Q: The target is the flagellar protein FliO/FliZ from Neptunomonas.

Target sequence: MTWFVLVVIVMAGLGYWNWQKTQDQLQVLRNSSFNITADLKGEPRLVIDSTQRQLALVSPQGYRIIPMSAIVHSEMEFDRGVQIDKNFRIELQLIMSERSAGPVVYENETLARAALEKLHSALR

Starting minibinder: SLEEIEALEKELEEAKARYYDLSALYFKALREGSPEADEIAYKIRQVKKEAAFILELLEEAVEAEEAN

Structure prediction before any mutation:
């Protein structure tokens, strides 16, 4: 019993610390010239600046700003599961990089698809 | 040459515009339950192939320009 409770407390503390670090990075981004016009959530957190036509991926470790002009296309992807598909994510294909940006992971298909639609509307 | 690079960048931007226009139509078709959603998805795949080809040509043009 006692050991199990300690594990739960440590896991909750690590989860809170990670969330706090992401909030810190969002605040740094807000204090810069980045104007968040939409929050598409996800992990890493995907935020949109429609006024400067850029987006950012925000994680506990930092943020990465990507100009919309650098994005060729974006798609929802997922893994086949036993009874249901899983690991829904958005991948960003960039013009000048061998690596895609992302993945931006979502809890389910509905959330990923909603984020993708908003992303495509902003990239238009 | 720089002229070729600029032309390819313009072609890529035009392909991207078509991709996002088709995406808007696709999401609309999905919300309405329209059978045309499959046709629109096919067009999206073709535009993605076009964009990938343009990107390859652009990379080759940039490499050629750097060699000079």
């Amino acid at each position: 019993m006692t050991w199990f409770v300690l594990v739960v407390i440590v896991m909750a503390g690590l989860g809170y610390w990670n969330w706090q670090k992401t909030q810190d990075q969002l605040q740094v981004l807000r204090n810069s010239s980045f104007n968040i016009t939409a929050d598409l959530k996800g992990e890493p957190r995907l935020v949109i600046d429609s006024t400067q036509r850029q987006l950012a991926l925000v994680s506990p470790q930092g943020y990465r700003i990507i100009p919309m002009s650098a994005i060729v296309h974006s798609e929802m992807e997922f893994d086949r599961g036993v009874q249901i598909d899983k690991n829904f994510r958005i991948e960003l294909q960039l013009i000048m990089s061998e690596r895609s940006a992302g993945p931006v992971v979502y809890e389910n298909e509905t959330l990923a698809r909603a984020a993708l639609e908003k992303l495509h509307s902003a990239l238009r | 040459s720089l002229e070729e690079i600029e032309a390819l960048e313009k072609e890529l931007e035009e392909a991207k515009a078509r991709y996002y226009d088709l995406s808007a139509l696709y999401f609309k078709a999905l919300r309405e339950g329209s059978p045309e959603a499959d046709e629109i998805a096919y067009k999206i795949r073709q535009v993605k192939k076009e964009a990938a080809f343009i990107l390859e040509l652009l990379e080759e043009a940039v490499e050629a320009e750097e060699a000079n």

A: All structures and binding effects described here are computed, not measured.

Q: The first trial is p.Leu30Phe, in the binder's first helix, where leucine only grazes target Arg113. What happens?

A: The substitution is predicted to be tolerated. The ring rests against Arg113, but binder Leu58 loses contact with target Ile95, so gain and loss may cancel. Leucine stays.

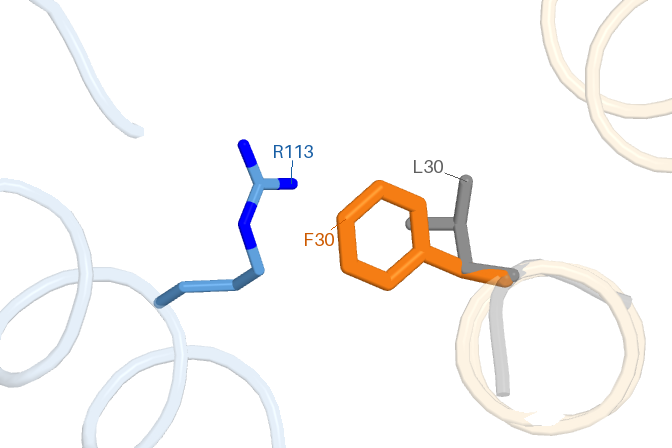
Binder p.Leu30Phe beside target Arg113, with the old side chain gray, the new one orange and target residues blue. Only one of the repeated predictions is pictured each time, with dashes for its possible hydrogen bonds; some don't hold up in repeat predictions, and the text doesn't count them.

Q: What about p.Leu2Glu, near the start of that helix, where leucine has no lasting target contact?

A: Predicted affinity is essentially unchanged. Glutamate makes no lasting contact either, which probably explains why the added charge matters little. It is not kept.

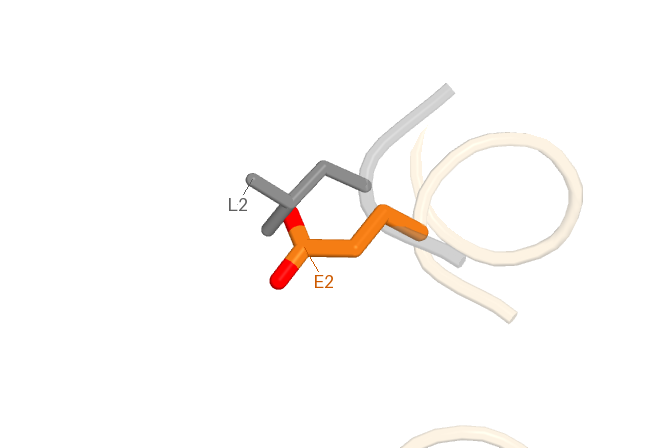
Binder p.Leu2Glu, with no target residue close enough to draw.

Q: Binder Tyr26, also in the first helix, just brushes target Arg113. How does p.Tyr26Trp fare?

A: Predicted affinity increases, making this the best design so far. Tryptophan has no persistent contact with the target, so the contacts do not explain the gain.

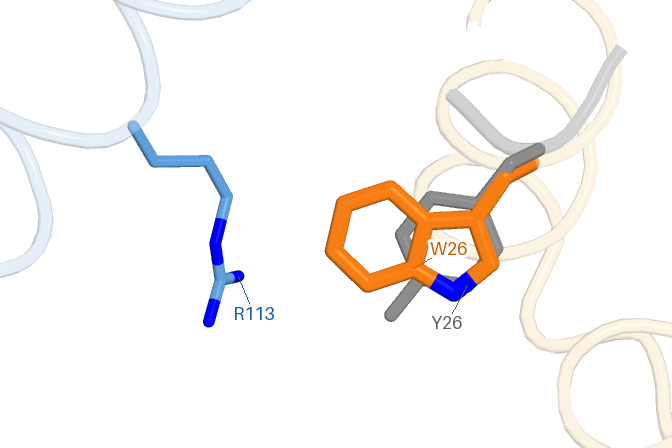
Binder p.Tyr26Trp with target Arg113.

Q: With Trp26 in place, what does p.Arg31Lys do? The binder's arginine forms a salt bridge with Glu117 on a target helix.

A: It is predicted to be severely damaging, and no reliable binding arrangement emerges. Positive charge alone seems insufficient. Arginine's longer reach and broad guanidinium group may be needed to engage the carboxylate.

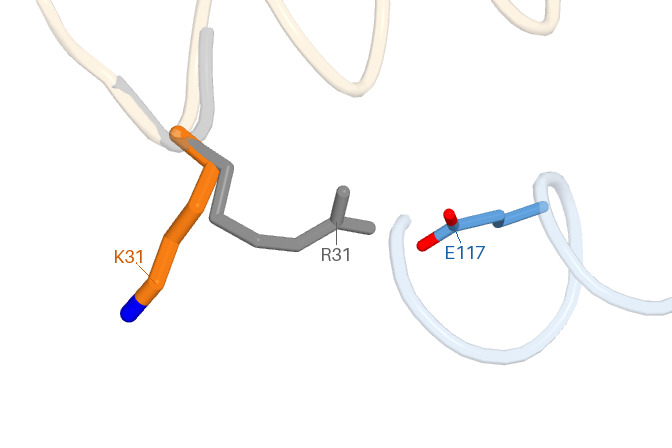
Binder p.Arg31Lys overlaid on the earlier pose, with target Glu117.

Q: And p.Arg31Gly, at the same salt bridge to target Glu117?

A: Predicted affinity decreases sharply, and the binder's placement becomes uncertain. Glycine offers no side chain to pair with Glu117 and may also loosen the helix. Arg31 remains.

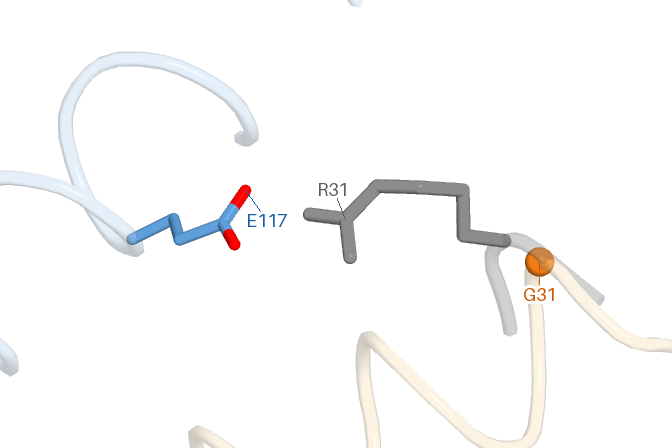
Binder p.Arg31Gly overlaid on the earlier pose, with target Glu117.

Q: In the first helix, binder Lys16 hydrogen-bonds to the backbone of target Ser69 and Ile71 and lies against Val72. What follows from p.Lys16Leu?

A: A large decrease in predicted affinity, with no dependable model of the complex. Leucine could suit Val72, but it cannot donate hydrogen bonds to backbone carbonyls, which is probably the essential job here.

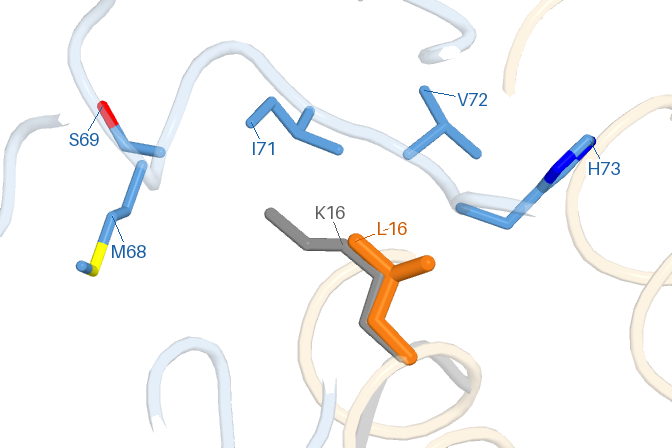
Binder p.Lys16Leu overlaid on the earlier pose, with target Ser69, Ile71 and Val72.

Q: One helical turn along, binder Tyr20 sits against target His120, Leu123 and Arg124. What does p.Tyr20Leu do?

A: This is predicted to be advantageous and joins Trp26 in the best design so far. Leucine keeps the same partners, although binder Glu59 loses a contact with target Met96. The patch apparently needs no aromatic ring or hydroxyl, and a compact nonpolar side chain may fit it more comfortably.

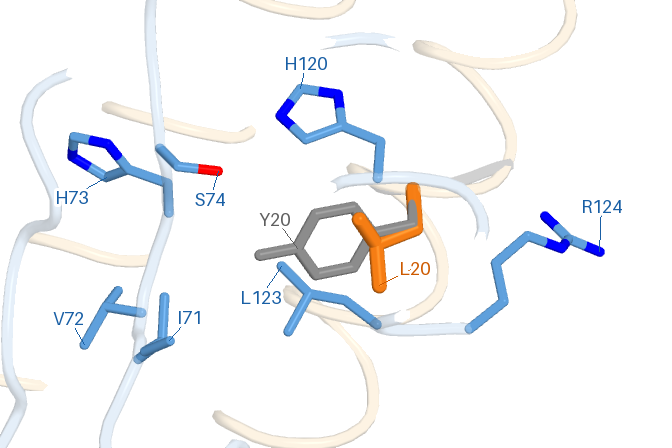
Binder p.Tyr20Leu with target His120, Leu123, Arg124 and nearby residues.

Q: Next is p.Leu12Met. This first-helix leucine touches Ile95 in a target loop.

A: Predicted affinity decreases steeply, and the binder finds no convincing position. Both residues are hydrophobic, so leucine's branched, less flexible shape may be what suits Ile95. Leu12 is retained.

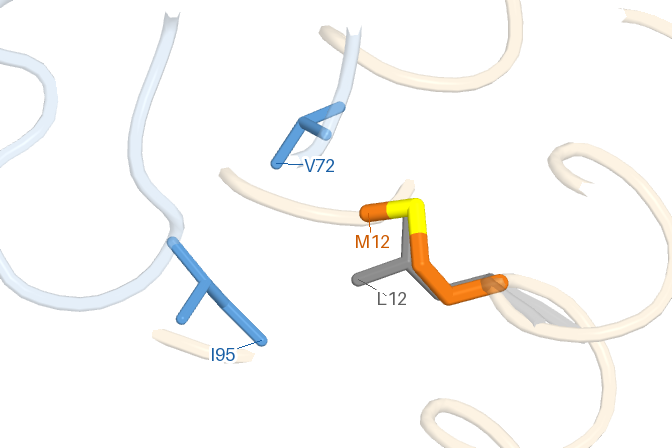
Binder p.Leu12Met overlaid on the earlier pose, with target Val72 and Ile95.

Q: Binder Phe27 lies along a target helix, against Arg113, Leu116 and Glu117. How about p.Phe27Trp?

A: The substitution is predicted to be highly damaging, leaving the binding mode unresolved. The larger indole may not fit the space bounded by Leu116 and the aliphatic parts of its charged neighbours.

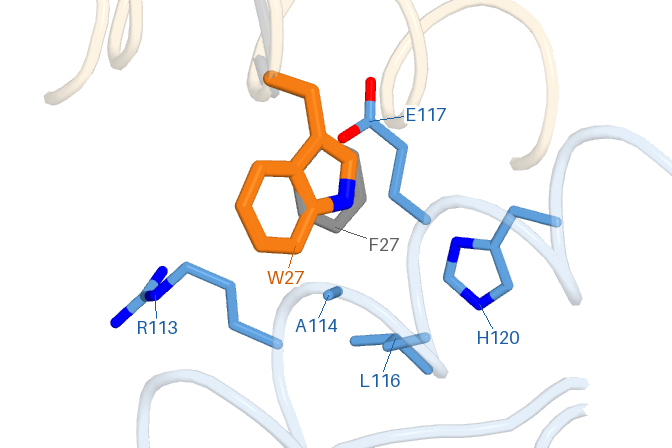
Binder p.Phe27Trp overlaid on the earlier pose, with target Arg113, Leu116, Glu117 and His120.

Q: What of p.Asp21Leu, where the first-helix aspartate forms a salt bridge with target Arg124?

A: Predicted affinity decreases greatly, and the complex cannot be modelled with confidence. Leucine probably leaves the arginine without its charge partner. Asp21 stays.

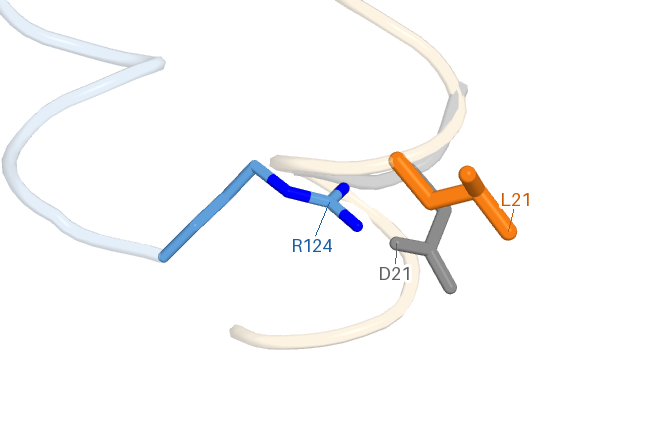
Binder p.Asp21Leu overlaid on the earlier pose, with target Arg124.

Q: In the binder's second helix, Leu55 contacts target Ile95. What is the effect of p.Leu55Val?

A: Predicted affinity increases, so the best design so far now carries Trp26, Leu20 and Val55. Valine meets target Val72 instead, and binder Glu59 regains its contact with target Met96. The shorter side chain may let this helix settle better against the hydrophobic surface.

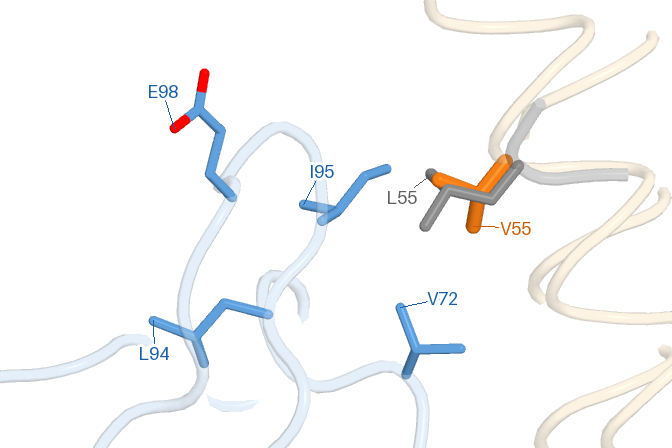
Binder p.Leu55Val with target Val72, Leu94, Ile95 and Glu98.

Q: Binder Tyr19, in the first helix, rests against target His73, Glu75 and His120, hydrogen-bonding to Glu75 and the Ser74 backbone. What happens with p.Tyr19Gln?

A: It is predicted to be very damaging, with no trustworthy placement of the binder. One possibility is that glutamine's amide enters this site without finding suitable hydrogen-bond partners.

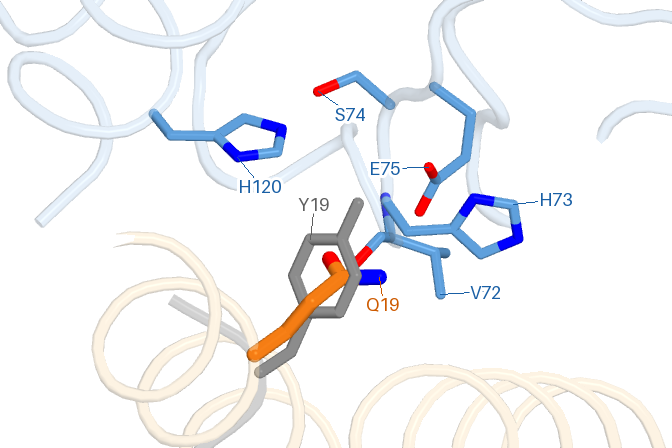
Binder p.Tyr19Gln overlaid on the earlier pose, with target His73, Ser74, Glu75 and His120.

Q: Returning to the binder's salt bridge with target Glu117, what does p.Arg31Asn give?

A: A large decrease in predicted affinity, and no settled arrangement of the two chains. Asparagine is short and neutral. Together with lysine and glycine, it suggests that both arginine's charge and its geometry matter.

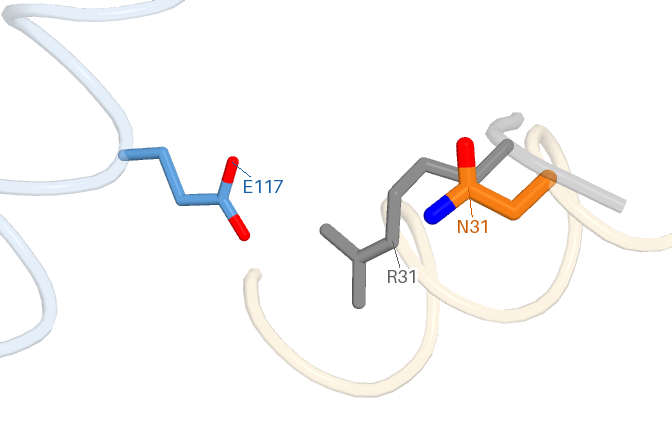
Binder p.Arg31Asn overlaid on the earlier pose, with target Glu117.

Q: Binder Leu20 covers target His120, Leu123 and Arg124. How does p.Leu20Val compare?

A: Predicted affinity decreases drastically, and the docking becomes unreliable. Valine may be too short to span a patch that both leucine and tyrosine reach, and it is less favorable in helices. Leu20 is kept.

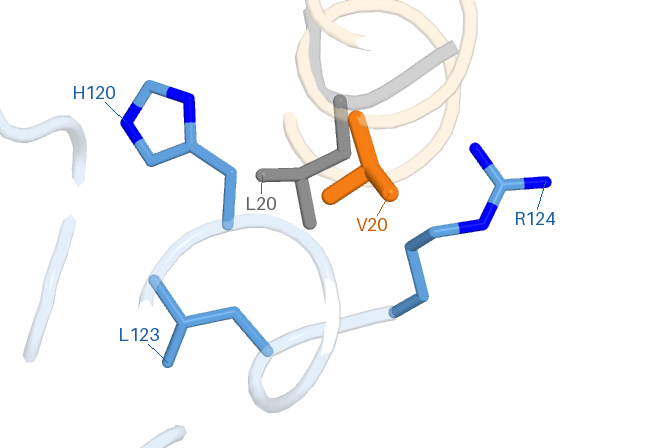
Binder p.Leu20Val overlaid on the earlier pose, with target His120, Leu123 and Arg124.

Q: And p.Phe27His, at the binder ring that touches target Arg113, Leu116 and Glu117?

A: This is predicted to be strongly damaging. Histidine keeps Leu116 and Glu117 but loses Arg113. It hydrogen-bonds to target His120, while binder Ser23 loses its own hydrogen bond to that residue. With the tryptophan result, this suggests a site suited to a nonpolar ring of phenylalanine's size.

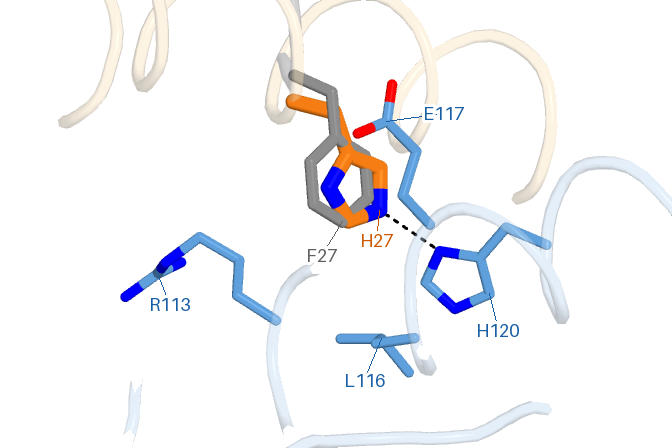
Binder p.Phe27His with target Arg113, Leu116, Glu117 and His120.

Q: What about p.Lys16Asp? The binder's lysine touches target Val72 and bonds to the backbone of Ser69 and Ile71.

A: Predicted affinity decreases heavily. The binder adopts a different pose, with aspartate against target Met96. Like leucine, aspartate cannot donate to those carbonyls, and its negative charge probably repels them.

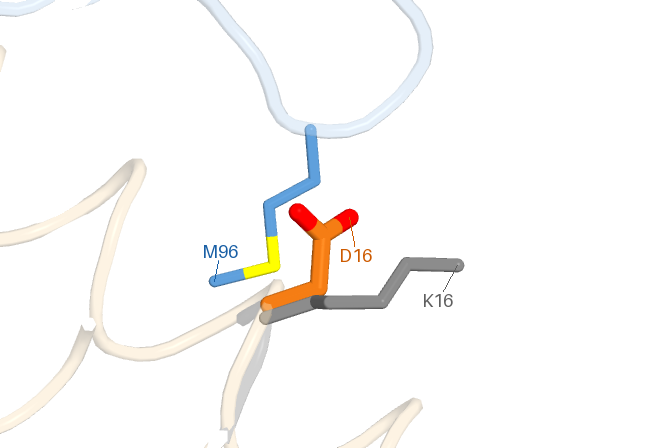
Binder p.Lys16Asp with target Met96, the old binder overlaid on the new pose.

Q: Now p.Tyr19Ser, at the binder tyrosine that engages target His73, Ser74, Glu75 and His120?

A: It is predicted to be tolerated, though Tyr19 stays in the best design so far. Serine makes no lasting target contact, so the tyrosine's interactions appear dispensable. Glutamine may therefore introduce a misfit that the smaller serine avoids, but the contacts do not settle this.

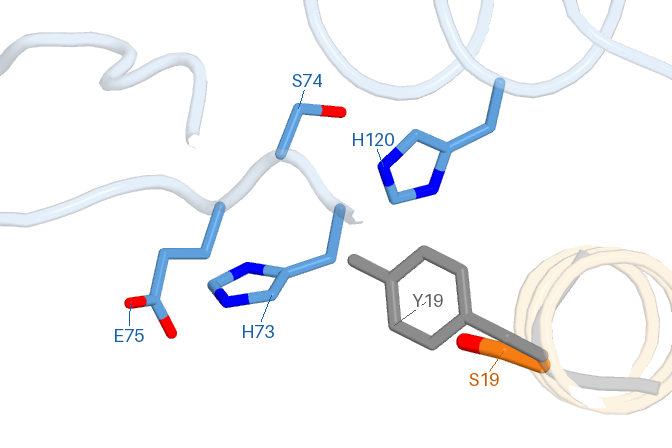
Binder p.Tyr19Ser with target His73, Ser74, Glu75 and His120.

Q: In the second helix, binder Ile44 only skims target Glu75. What does p.Ile44Phe do?

A: Predicted affinity decreases substantially, and no credible complex emerges. So slight an original contact does not explain this, though the bulky ring might crowd the interface or the binder's own helices.

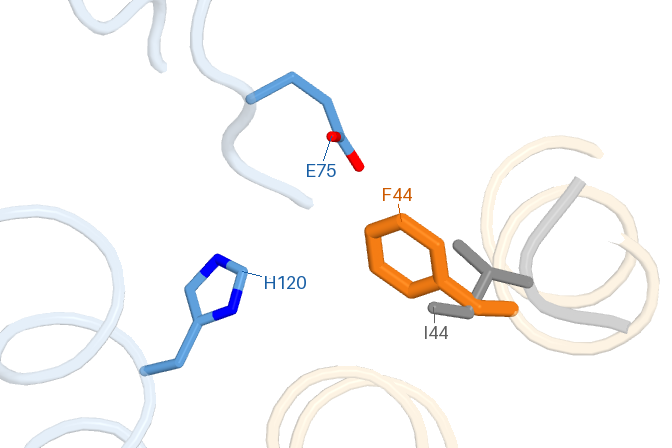
Binder p.Ile44Phe overlaid on the earlier pose, with target Glu75 and His120.

Q: Which design is best overall?

A: The one carrying p.Tyr20Leu/p.Tyr26Trp/p.Leu55Val. Its predicted affinity is far higher than the starting design's, and its interface is modelled with confidence.

Final sequence: SLEEIEALEKELEEAKARYLDLSALWFKALREGSPEADEIAYKIRQVKKEAAFIVELLEEAVEAEEAN

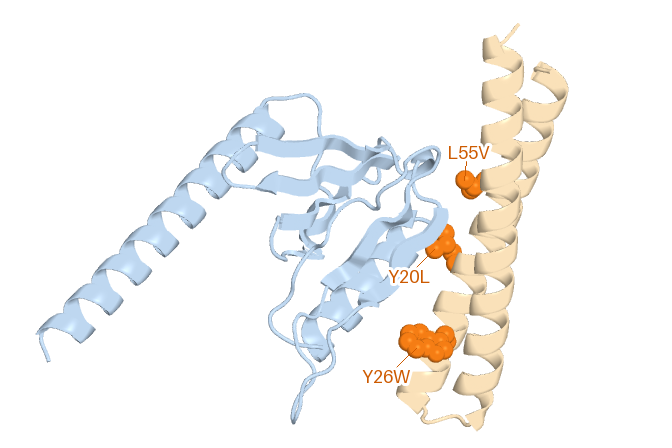
The whole final complex, with the target pale blue, the binder pale orange and side chains differing from the start as orange spheres.

Q: What does this target want from a binder?

A: The predictions favor a first helix with well-matched polar anchors: Lys16 donating hydrogen bonds to the backbone of target Ser69 and Ile71, Asp21 pairing with target Arg124, and Arg31 pairing with target Glu117.

They also favor nonpolar side chains of particular sizes: binder Leu12 against target Ile95, Leu20 across target His120, Leu123 and Arg124, and Phe27 over target Arg113, Leu116 and Glu117. In the second helix, the smaller Val55 is preferred, resting on target Val72. Binder Trp26 is favored for reasons the contacts do not reveal.

The predictions argue against removing the anchors' charges, adding a bulky ring at binder position 44, or placing glutamine at 19, although serine is tolerated there. Even conservative substitutions are strongly disfavored at key binder sites: methionine at 12, valine at 20, tryptophan or histidine at 27, and lysine at 31.